# Reading a minibinder interface, mutant by mutant

The target is a bacterial tautomerase cis-CaaD-like domain-containing protein.

Target sequence: MIEFLCTVQEGCIPENMREELESAIEKTSISILGSAKGPFSISWTEIPRDFGFRGGKPTTTSHVRGQIPDGCDSETRERLMKEIGARWYDITGQTEDELIVAARDEGWKGNTITSS

Starting minibinder: GRIYRWTVRTPEDAQRVIDAVRRVLNSPEIRARLREVFRRNEVVQIVVIDDGLPGFPPVLQVGMLVIFASRRDMRRIVRAFDRILGPAEVERSD

In silico complex, binder last:
């Protein structure tokens, strides 16, 4: 299961653009993670205009939160997030100041080294 | 990575939350939006999401308000919220 929740500001990402973004995120996810990772879904939530901030400054904030299957190494996860950001920029013009992409797996093991 | 959750149930705690955020992120615009959130809702959920990955700043959500900030600033906010509201409900991903 590959799931994304996109939080955007009211009026900033119109419906036709959302369709392009969904297609781009799905294609990127299949290309990097592989098609065998199960069904893909994306959902959209709006926040009111001017309810997004970076530090103390308002922005046209978009936040893409993904949950991806276990077993993805950190290099692959980072590549996925960067590629999604690039496709998002191509479609919307939103830059790193306006967009955060994050992808987490269910069993992320960031502190596992030599012991269980 | 960690997700922290609190619930604000009283106007007194809402004001303390607003004051704590002001001390870390001194923004009149954020204060105005926080007041609006608490005015419109009797009970407000607060969530801090910190994945711990470089280039992916933590996010604070207070109802519909979304704030990205540095990890250092967000740790200060989390500590203040724990003091004001009691320990967060914490979800870990290790």
């Amino acid at each position: 299961m590959i799931e994304f929740l996109c939080t955007v500001q009211e009026g900033c990402i119109p419906e036709n653009m959302r369709e392009e973004l969904e297609s781009a995120i799905e294609k990127t996810s299949i290309s990097i993670l592989g098609s065998a990772k199960g069904p893909f879904s994306i959902s959209w939530t709006e926040i009111p205009r001017d309810f997004g901030f970076r530090g103390g400054k308002p922005t046209t904030t978009s936040h893409v939160r993904g949950q991806i299957p276990d077993g993805c190494d950190s290099e692959t996860r980072e590549r996925l997030m960067k590629e999604i950001g690039a496709r998002w920029y191509d479609i919307t013009g939103q830059t790193e100041d306006e967009l955060i992409v994050a992808a987490r797996d269910e069993g992320w093991k960031g502190n596992t080294i030599t012991s269980s | 990575g960690r997700i922290y959750r609190w619930t604000v149930r009283t106007p007194e705690d809402a004001q303390r939350v607003i004051d704590a955020v002001r001390r870390v992120l001194n923004s009149p615009e954020i204060r105005a939006r926080l007041r609006e959130v608490f005015r419109r809702n009797e009970v407000v959920q607060i969530v801090v999401i910190d994945d711990g990955l470089p280039g992916f700043p933590p996010v604070l959500q207070v109802g519909m308000l979304v704030i990205f900030a540095s990890r250092r600033d967000m740790r200060r906010i989390v500590r203040a919220f724990d003091r004001i509201l009691g320990p967060a409900e914490v979800e870990r991903s290790d």

All structures and binding effects here are computed estimates that experiments would have to confirm.

## 1. L65->F

Could L65->F boost the binder's affinity for the target?

Prediction: No, it likely reduces binding. The binder's L65 sits in strand 4, against target F51 and F53. Phenylalanine keeps both partners, but the binder shifts and makes new contacts elsewhere, including its I3 with target W108. The larger ring may fit only by displacing the rest of the interface. The starting design remains the incumbent, the best so far and the basis for the next mutant.

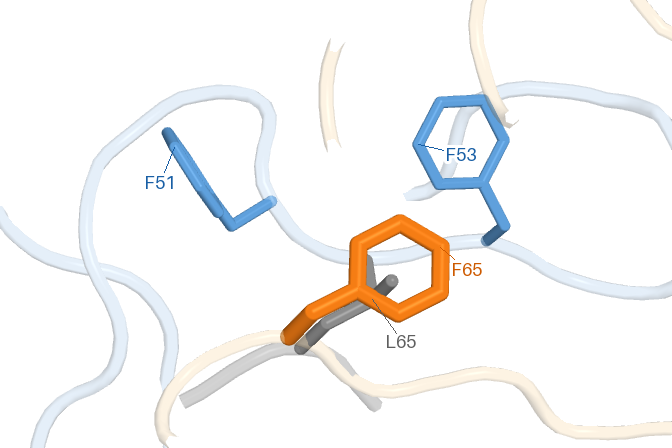
L65->F beside target F51 and F53, with the old side chain gray, the new one orange and target residues blue. Dashes in these pictures mark polar contacts in a single prediction; the text counts only contacts that most of the models share.

## 2. F56->V and V66->M

Would you expect F56->V and V66->M to help this binder engage the target?

Prediction: No, they should hinder engagement severely. The binder's loop residue F56 rests on target M81, V101 and A102. Its V66, in strand 4, touches target I47 and forms backbone hydrogen bonds with F51 and F53. The mutant has no reliable pose, and either replacement could be responsible.

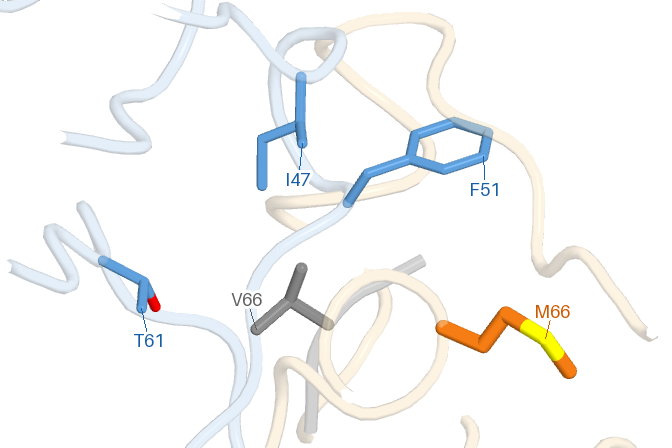
V66->M overlaid on the incumbent's pose, near target I47, F51 and T61.

## 3. M64->G

What does M64->G do to binding?

Prediction: Nothing notable; binding holds about steady. The binder's M64 lies in a loop against target P48, which glycine only grazes. The pose shifts and contacts appear elsewhere, including binder L53 with target R104. The methionine side chain seems dispensable, but with no clear gain the incumbent stays.

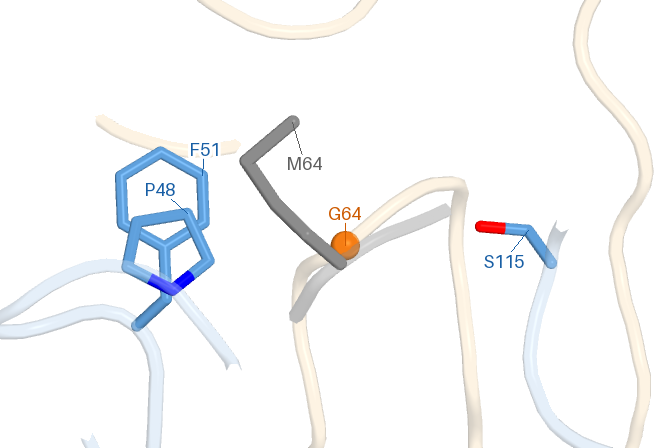
M64->G with target P48, F51 and S115.

## 4. I30->F and V37->L

Is pairing I30->F with V37->L harmful or helpful to the complex?

Prediction: Harmful. Both positions are in the binder's helix 2. F30 meets target F53 just as I30 does, while L37 gives up the faint contact V37 has with target F51. The binder moves, and its L25, E36 and V66 lose their packing on target G55, F51 and I47, respectively. Added bulk may unseat the helix, though the two effects cannot be separated.

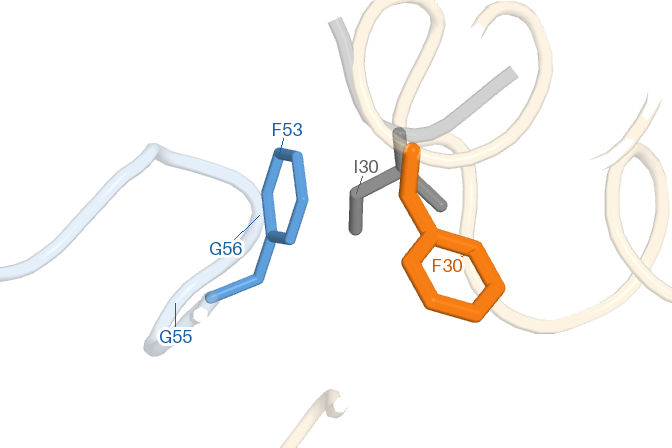
I30->F with target F53, G55 and G56.

## 5. R33->I and M64->L

Does the mutant with R33->I and M64->L bind more tightly than the incumbent?

Prediction: No; binding is far weaker. In helix 2, the binder's R33 lies against target F51 and F53 and hydrogen bonds to the backbone of D50. Binder M64 touches target P48. No dependable pose emerges for the mutant. Since position 64 tolerates glycine, losing arginine's reach and hydrogen bond is the likelier cause, though leucine could contribute.

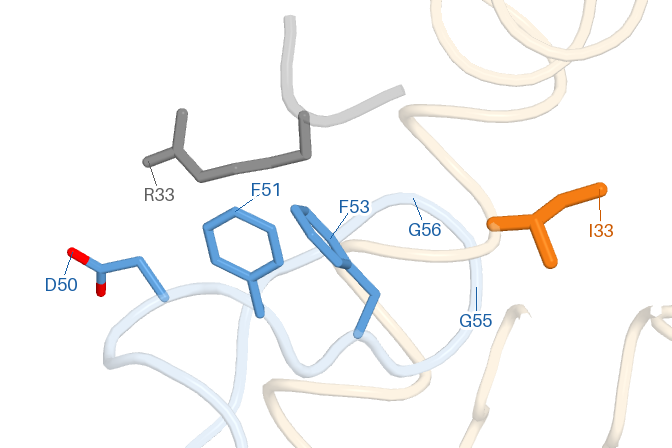
R33->I overlaid on the incumbent's pose, near target D50, F51 and F53.

## 6. V66->P

Could V66->P boost affinity for the target?

Prediction: No, it likely reduces binding sharply. The binder's V66 pairs its backbone with target F51 and F53, as neighboring strands do in a sheet. Proline has no amide hydrogen to donate, and its ring restricts the backbone. It probably breaks that pairing, which would explain why the mutant cannot be placed with confidence.

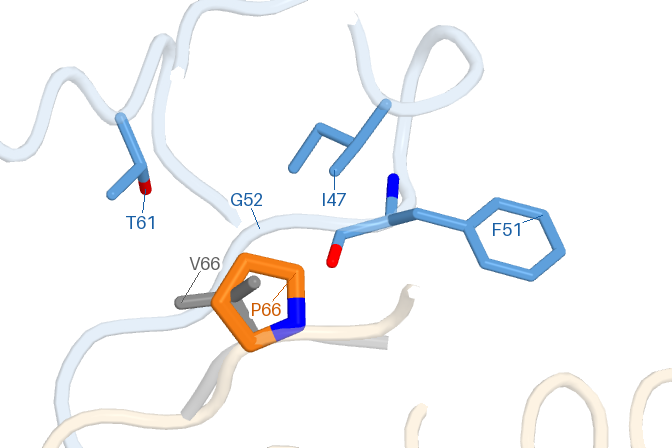
V66->P overlaid on the incumbent's pose, near target I47, F51, G52 and T61.

## 7. R71->K

Would you expect R71->K to help the binder engage the target?

Prediction: No, engagement seems unaffected. Neither side chain makes lasting target contact from this spot in the binder's helix 3, and both are positively charged. A new contact between binder L53 and target M81 brings no evident benefit, so the incumbent keeps R71.

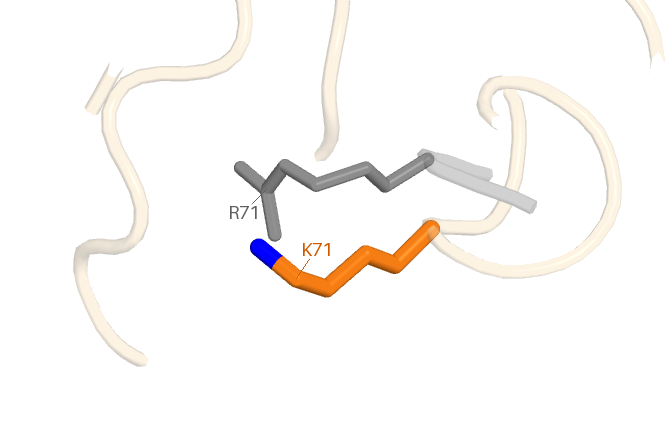
R71->K, with no target residue near enough to draw.

## 8. M64->I and F68->V

What do M64->I and F68->V do to binding?

Prediction: They weaken it greatly. While binder M64 touches only target P48, F68 in strand 4 nestles among target R54, T61, H63 and I100 and forms backbone hydrogen bonds with F53 and G55. The mutant lacks a trustworthy pose. Valine cannot fill the space of an aromatic ring, making F68->V the stronger suspect, although it is not tested alone.

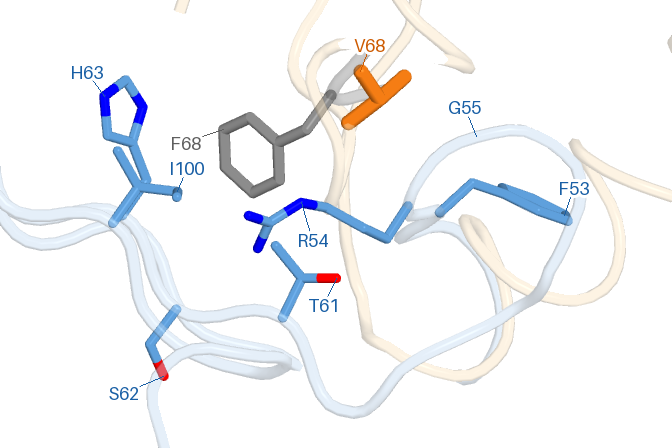
F68->V overlaid on the incumbent's pose, near target R54, T61, H63 and I100.

## 9. V59->N

Is V59->N harmful or helpful to the complex?

Prediction: Very harmful. The binder's V59, in strand 3, only brushes target H63, yet asparagine leaves no convincing pose. That faint contact does not explain the result. Valine favors strands and hydrophobic surroundings, so a polar replacement may disturb the binder's own fold.

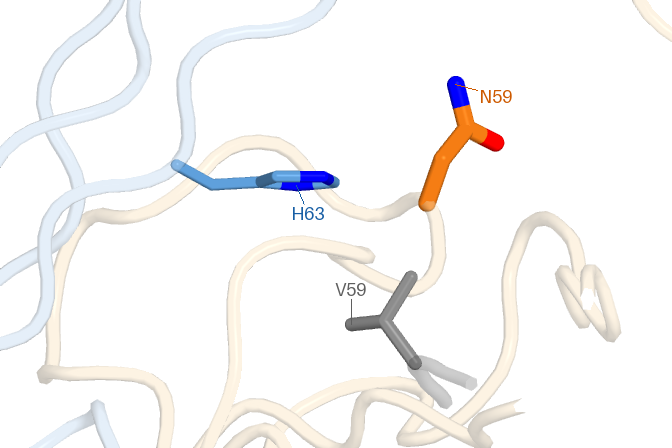
V59->N overlaid on the incumbent's pose, near target H63.

## 10. L65->Y

Does the L65->Y mutant bind more tightly than the incumbent?

Prediction: No; binding is far weaker. Binder L65 fits against target F51 and F53, whereas tyrosine yields no reliable placement. Together with L65->F, this suggests that an aromatic ring suits the site poorly. Tyrosine's hydroxyl may add the cost of burying a polar group.

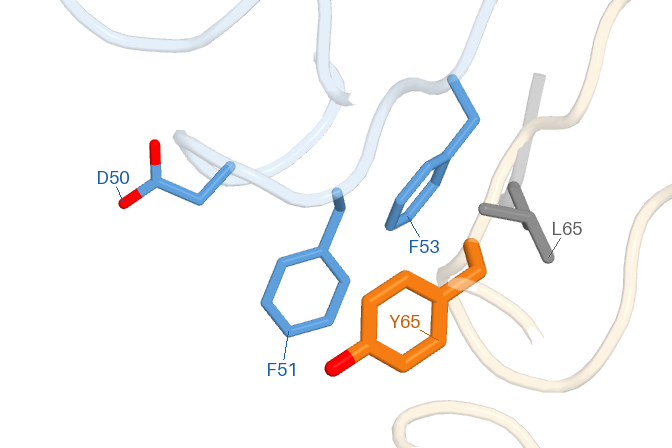
L65->Y with target D50, F51 and F53.

## 11. V66->L

Could V66->L boost the binder's affinity?

Prediction: No, it likely reduces binding drastically. Leucine could in principle keep the binder's backbone bonds to target F51 and F53 and its contact with I47, yet the mutant's pose is uncertain. With the methionine and proline mutants, this hints that the site needs valine's compact, beta-branched shape, which favors an extended strand.

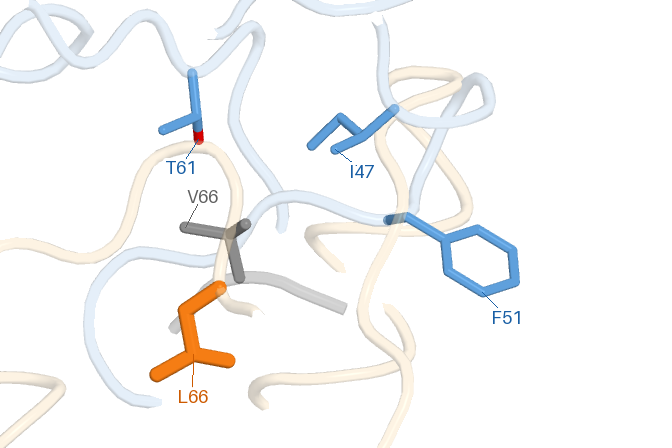
V66->L overlaid on the incumbent's pose, near target I47, F51 and T61.

## 12. E91->D

Would you expect E91->D to help the binder engage the target?

Prediction: Yes, it should help. The binder's E91, in strand 5, has no persistent target contact, while the shorter aspartate skims target W108, K109, G110 and T112. Elsewhere, binder L53, V59 and V66 gain packing on target M81, I100 and T61, respectively. The charge is unchanged, so the benefit may come from subtly better seating. This mutant becomes the incumbent.

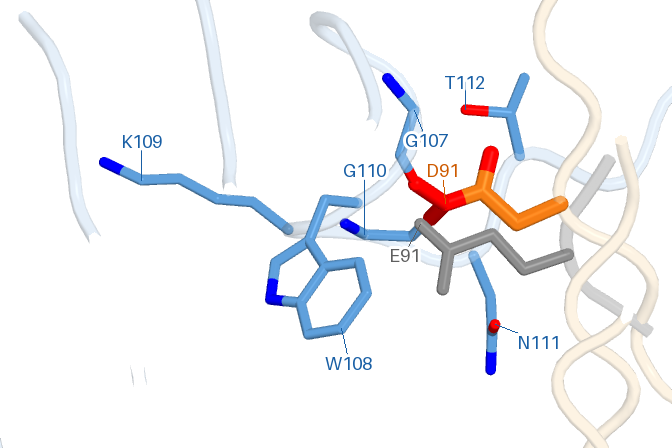
E91->D beside the target stretch from G107 to T112.

## 13. D51->G

What does D51->G do to binding?

Prediction: It weakens binding severely. In the incumbent, loop residue D51 touches target M81 and forms a salt bridge with target R104. With glycine there is no credible pose. The replacement removes a complementary charge and probably loosens the loop, and either could matter.

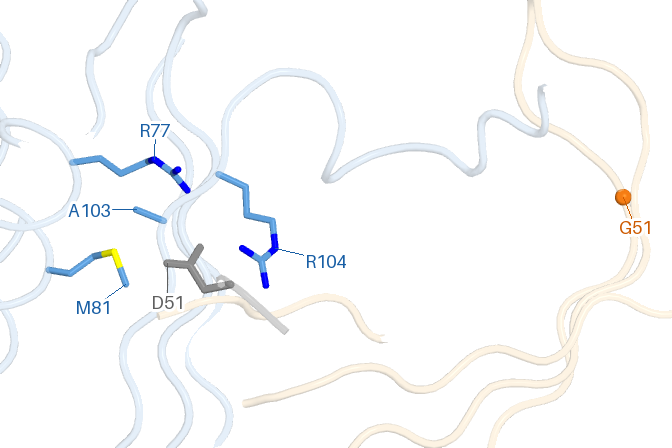
D51->G overlaid on the incumbent's pose, near target R77, M81, A103 and R104.

## 14. R2->T and D94->N

Is combining R2->T with D94->N harmful or helpful to the complex?

Prediction: Harmful. In strand 1, binder position 2 trades a glancing contact with target R104 for one with W108. At the binder's C-terminus, D94 has a backbone hydrogen bond with target R77, whereas N94 merely grazes target R104. The pose shifts, and binder V59 and V66 lose their packing on target I100 and T61. Those losses may explain the setback, but neither replacement can be singled out.

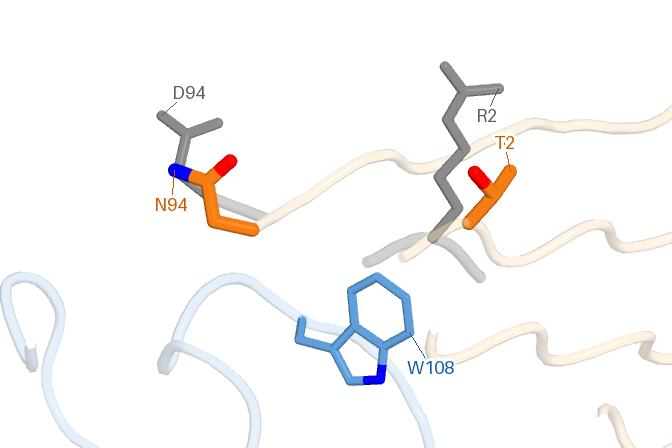
D94->N and R2->T, with target W108.

## 15. M64->D and V66->R

Does the mutant with M64->D and V66->R bind more tightly than the incumbent?

Prediction: No; binding is much weaker. Binder M64 rests on target P48, and binder V66 now sits against target I47 and T61 while pairing with F51 and F53. The mutant cannot be positioned reliably. A long, charged arginine probably fits poorly at the sensitive position 66, though aspartate may share the blame.

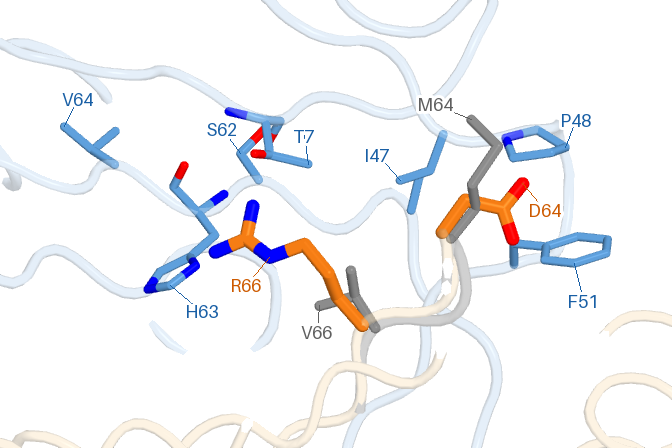
V66->R and M64->D overlaid on the incumbent's pose, near target I47, P48, F51 and H63.

## 16. F56->V and D94->N

Could F56->V with D94->N boost affinity for the target?

Prediction: Yes, the pair likely boosts binding. In this incumbent, F56 leans on target M81 and K82; the smaller valine settles on target A102. Binder N94 gives up the backbone bond with target R77 and lightly touches E106. As the pose shifts, binder D51 gains a salt bridge with target R65 and binder L53 reaches target R77, although some packing elsewhere is lost.

A smaller residue may let the loop seat better, but neither replacement is tested alone. Each also appears in a poorer mutant (2 and 14), so context seems to matter. Both join E91->D in the new incumbent.

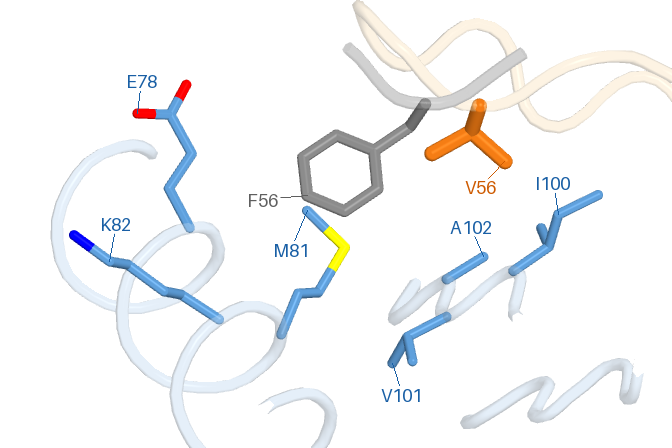
F56->V with target M81, K82, I100, V101 and A102.

## 17. Q61->V

Would you expect Q61->V to help the binder engage the target?

Prediction: No, engagement seems unaffected. The binder's Q61, in strand 3, lies against target I113, a contact valine does not keep. Binder M64 gains target F51, while binder I49 loses target R65. These changes may be minor or may cancel out, and the incumbent stands.

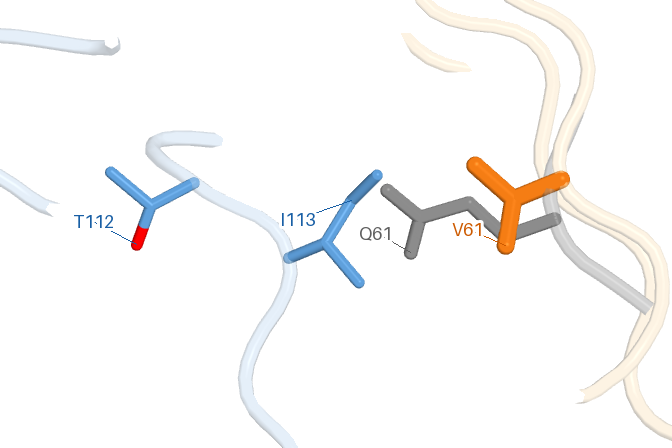
Q61->V with target T112 and I113.

## 18. I49->L and G63->F

What do I49->L and G63->F do to binding?

Prediction: They weaken it greatly. Binder I49, in strand 2, touches target R65, and the binder's loop residue G63 just reaches target I113. The mutant has no well-defined pose. Glycine allows backbone angles that phenylalanine disfavors, so the loop leading into strand 4 may be distorted, but I49->L cannot be ruled out.

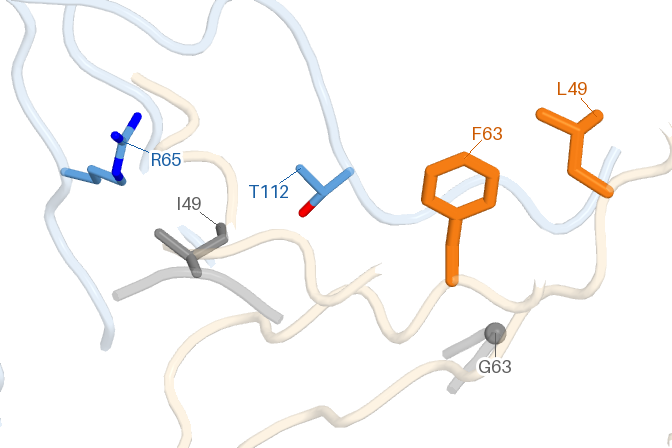
I49->L and G63->F overlaid on the incumbent's pose, near target R65 and T112.

## 19. L53->P

Is L53->P harmful or helpful to the complex?

Prediction: Harmful. The binder's loop residue L53 spans target R77, M81 and R104. Proline keeps only M81, and the pose shifts. It probably lacks the reach to meet both arginines and may also bend the loop, so the incumbent keeps leucine.

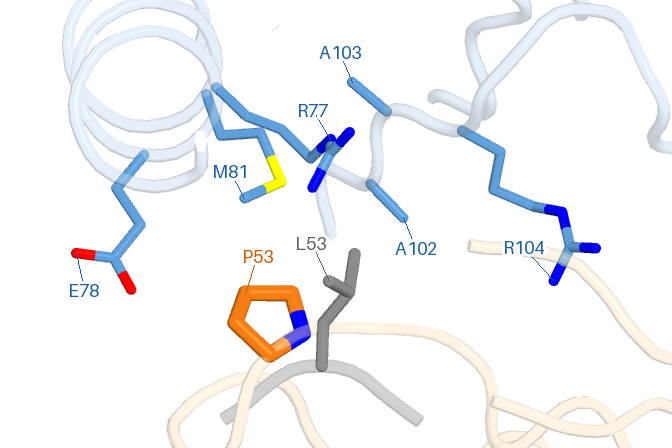
L53->P with target R77, M81 and R104.

## What this target wants from a binder

The best design overall is mutant 16, carrying F56->V, E91->D and D94->N. It is predicted to bind far better than the start, with a confidently modelled interface.

Final sequence: GRIYRWTVRTPEDAQRVIDAVRRVLNSPEIRARLREVFRRNEVVQIVVIDDGLPGVPPVLQVGMLVIFASRRDMRRIVRAFDRILGPAEVDRSN

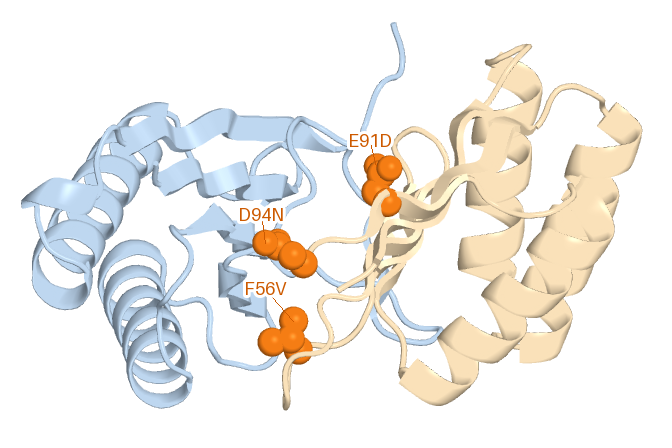
The final complex, with the target pale blue, the binder pale orange and side chains that differ from the start as orange spheres.

Above all, the predictions favor a binder strand that pairs with the backbone of target F51, F53 and G55. On that strand they prefer leucine over an aromatic ring at 65 and a compact valine at 66. Paired replacements also suggest keeping phenylalanine at 68, against target R54, T61, H63 and I100. In helix 2, similar evidence supports isoleucine at 30 and a long arginine at 33, which between them cover target F51 and F53.

A binder loop carries the other main patch. Here the predictions favor aspartate at 51 near target R65 and R104, leucine at 53 across target R77, M81 and R104, and a small valine at 56 on target A102, at least alongside binder D91 and N94.

Binder positions 61, 64 and 71 each tolerate a replacement without clear gain. The changes to avoid, by these predictions, are proline at 53 or 66, extra bulk at 65 or 66, glycine at 51, asparagine at 59, and possibly a large side chain at 63.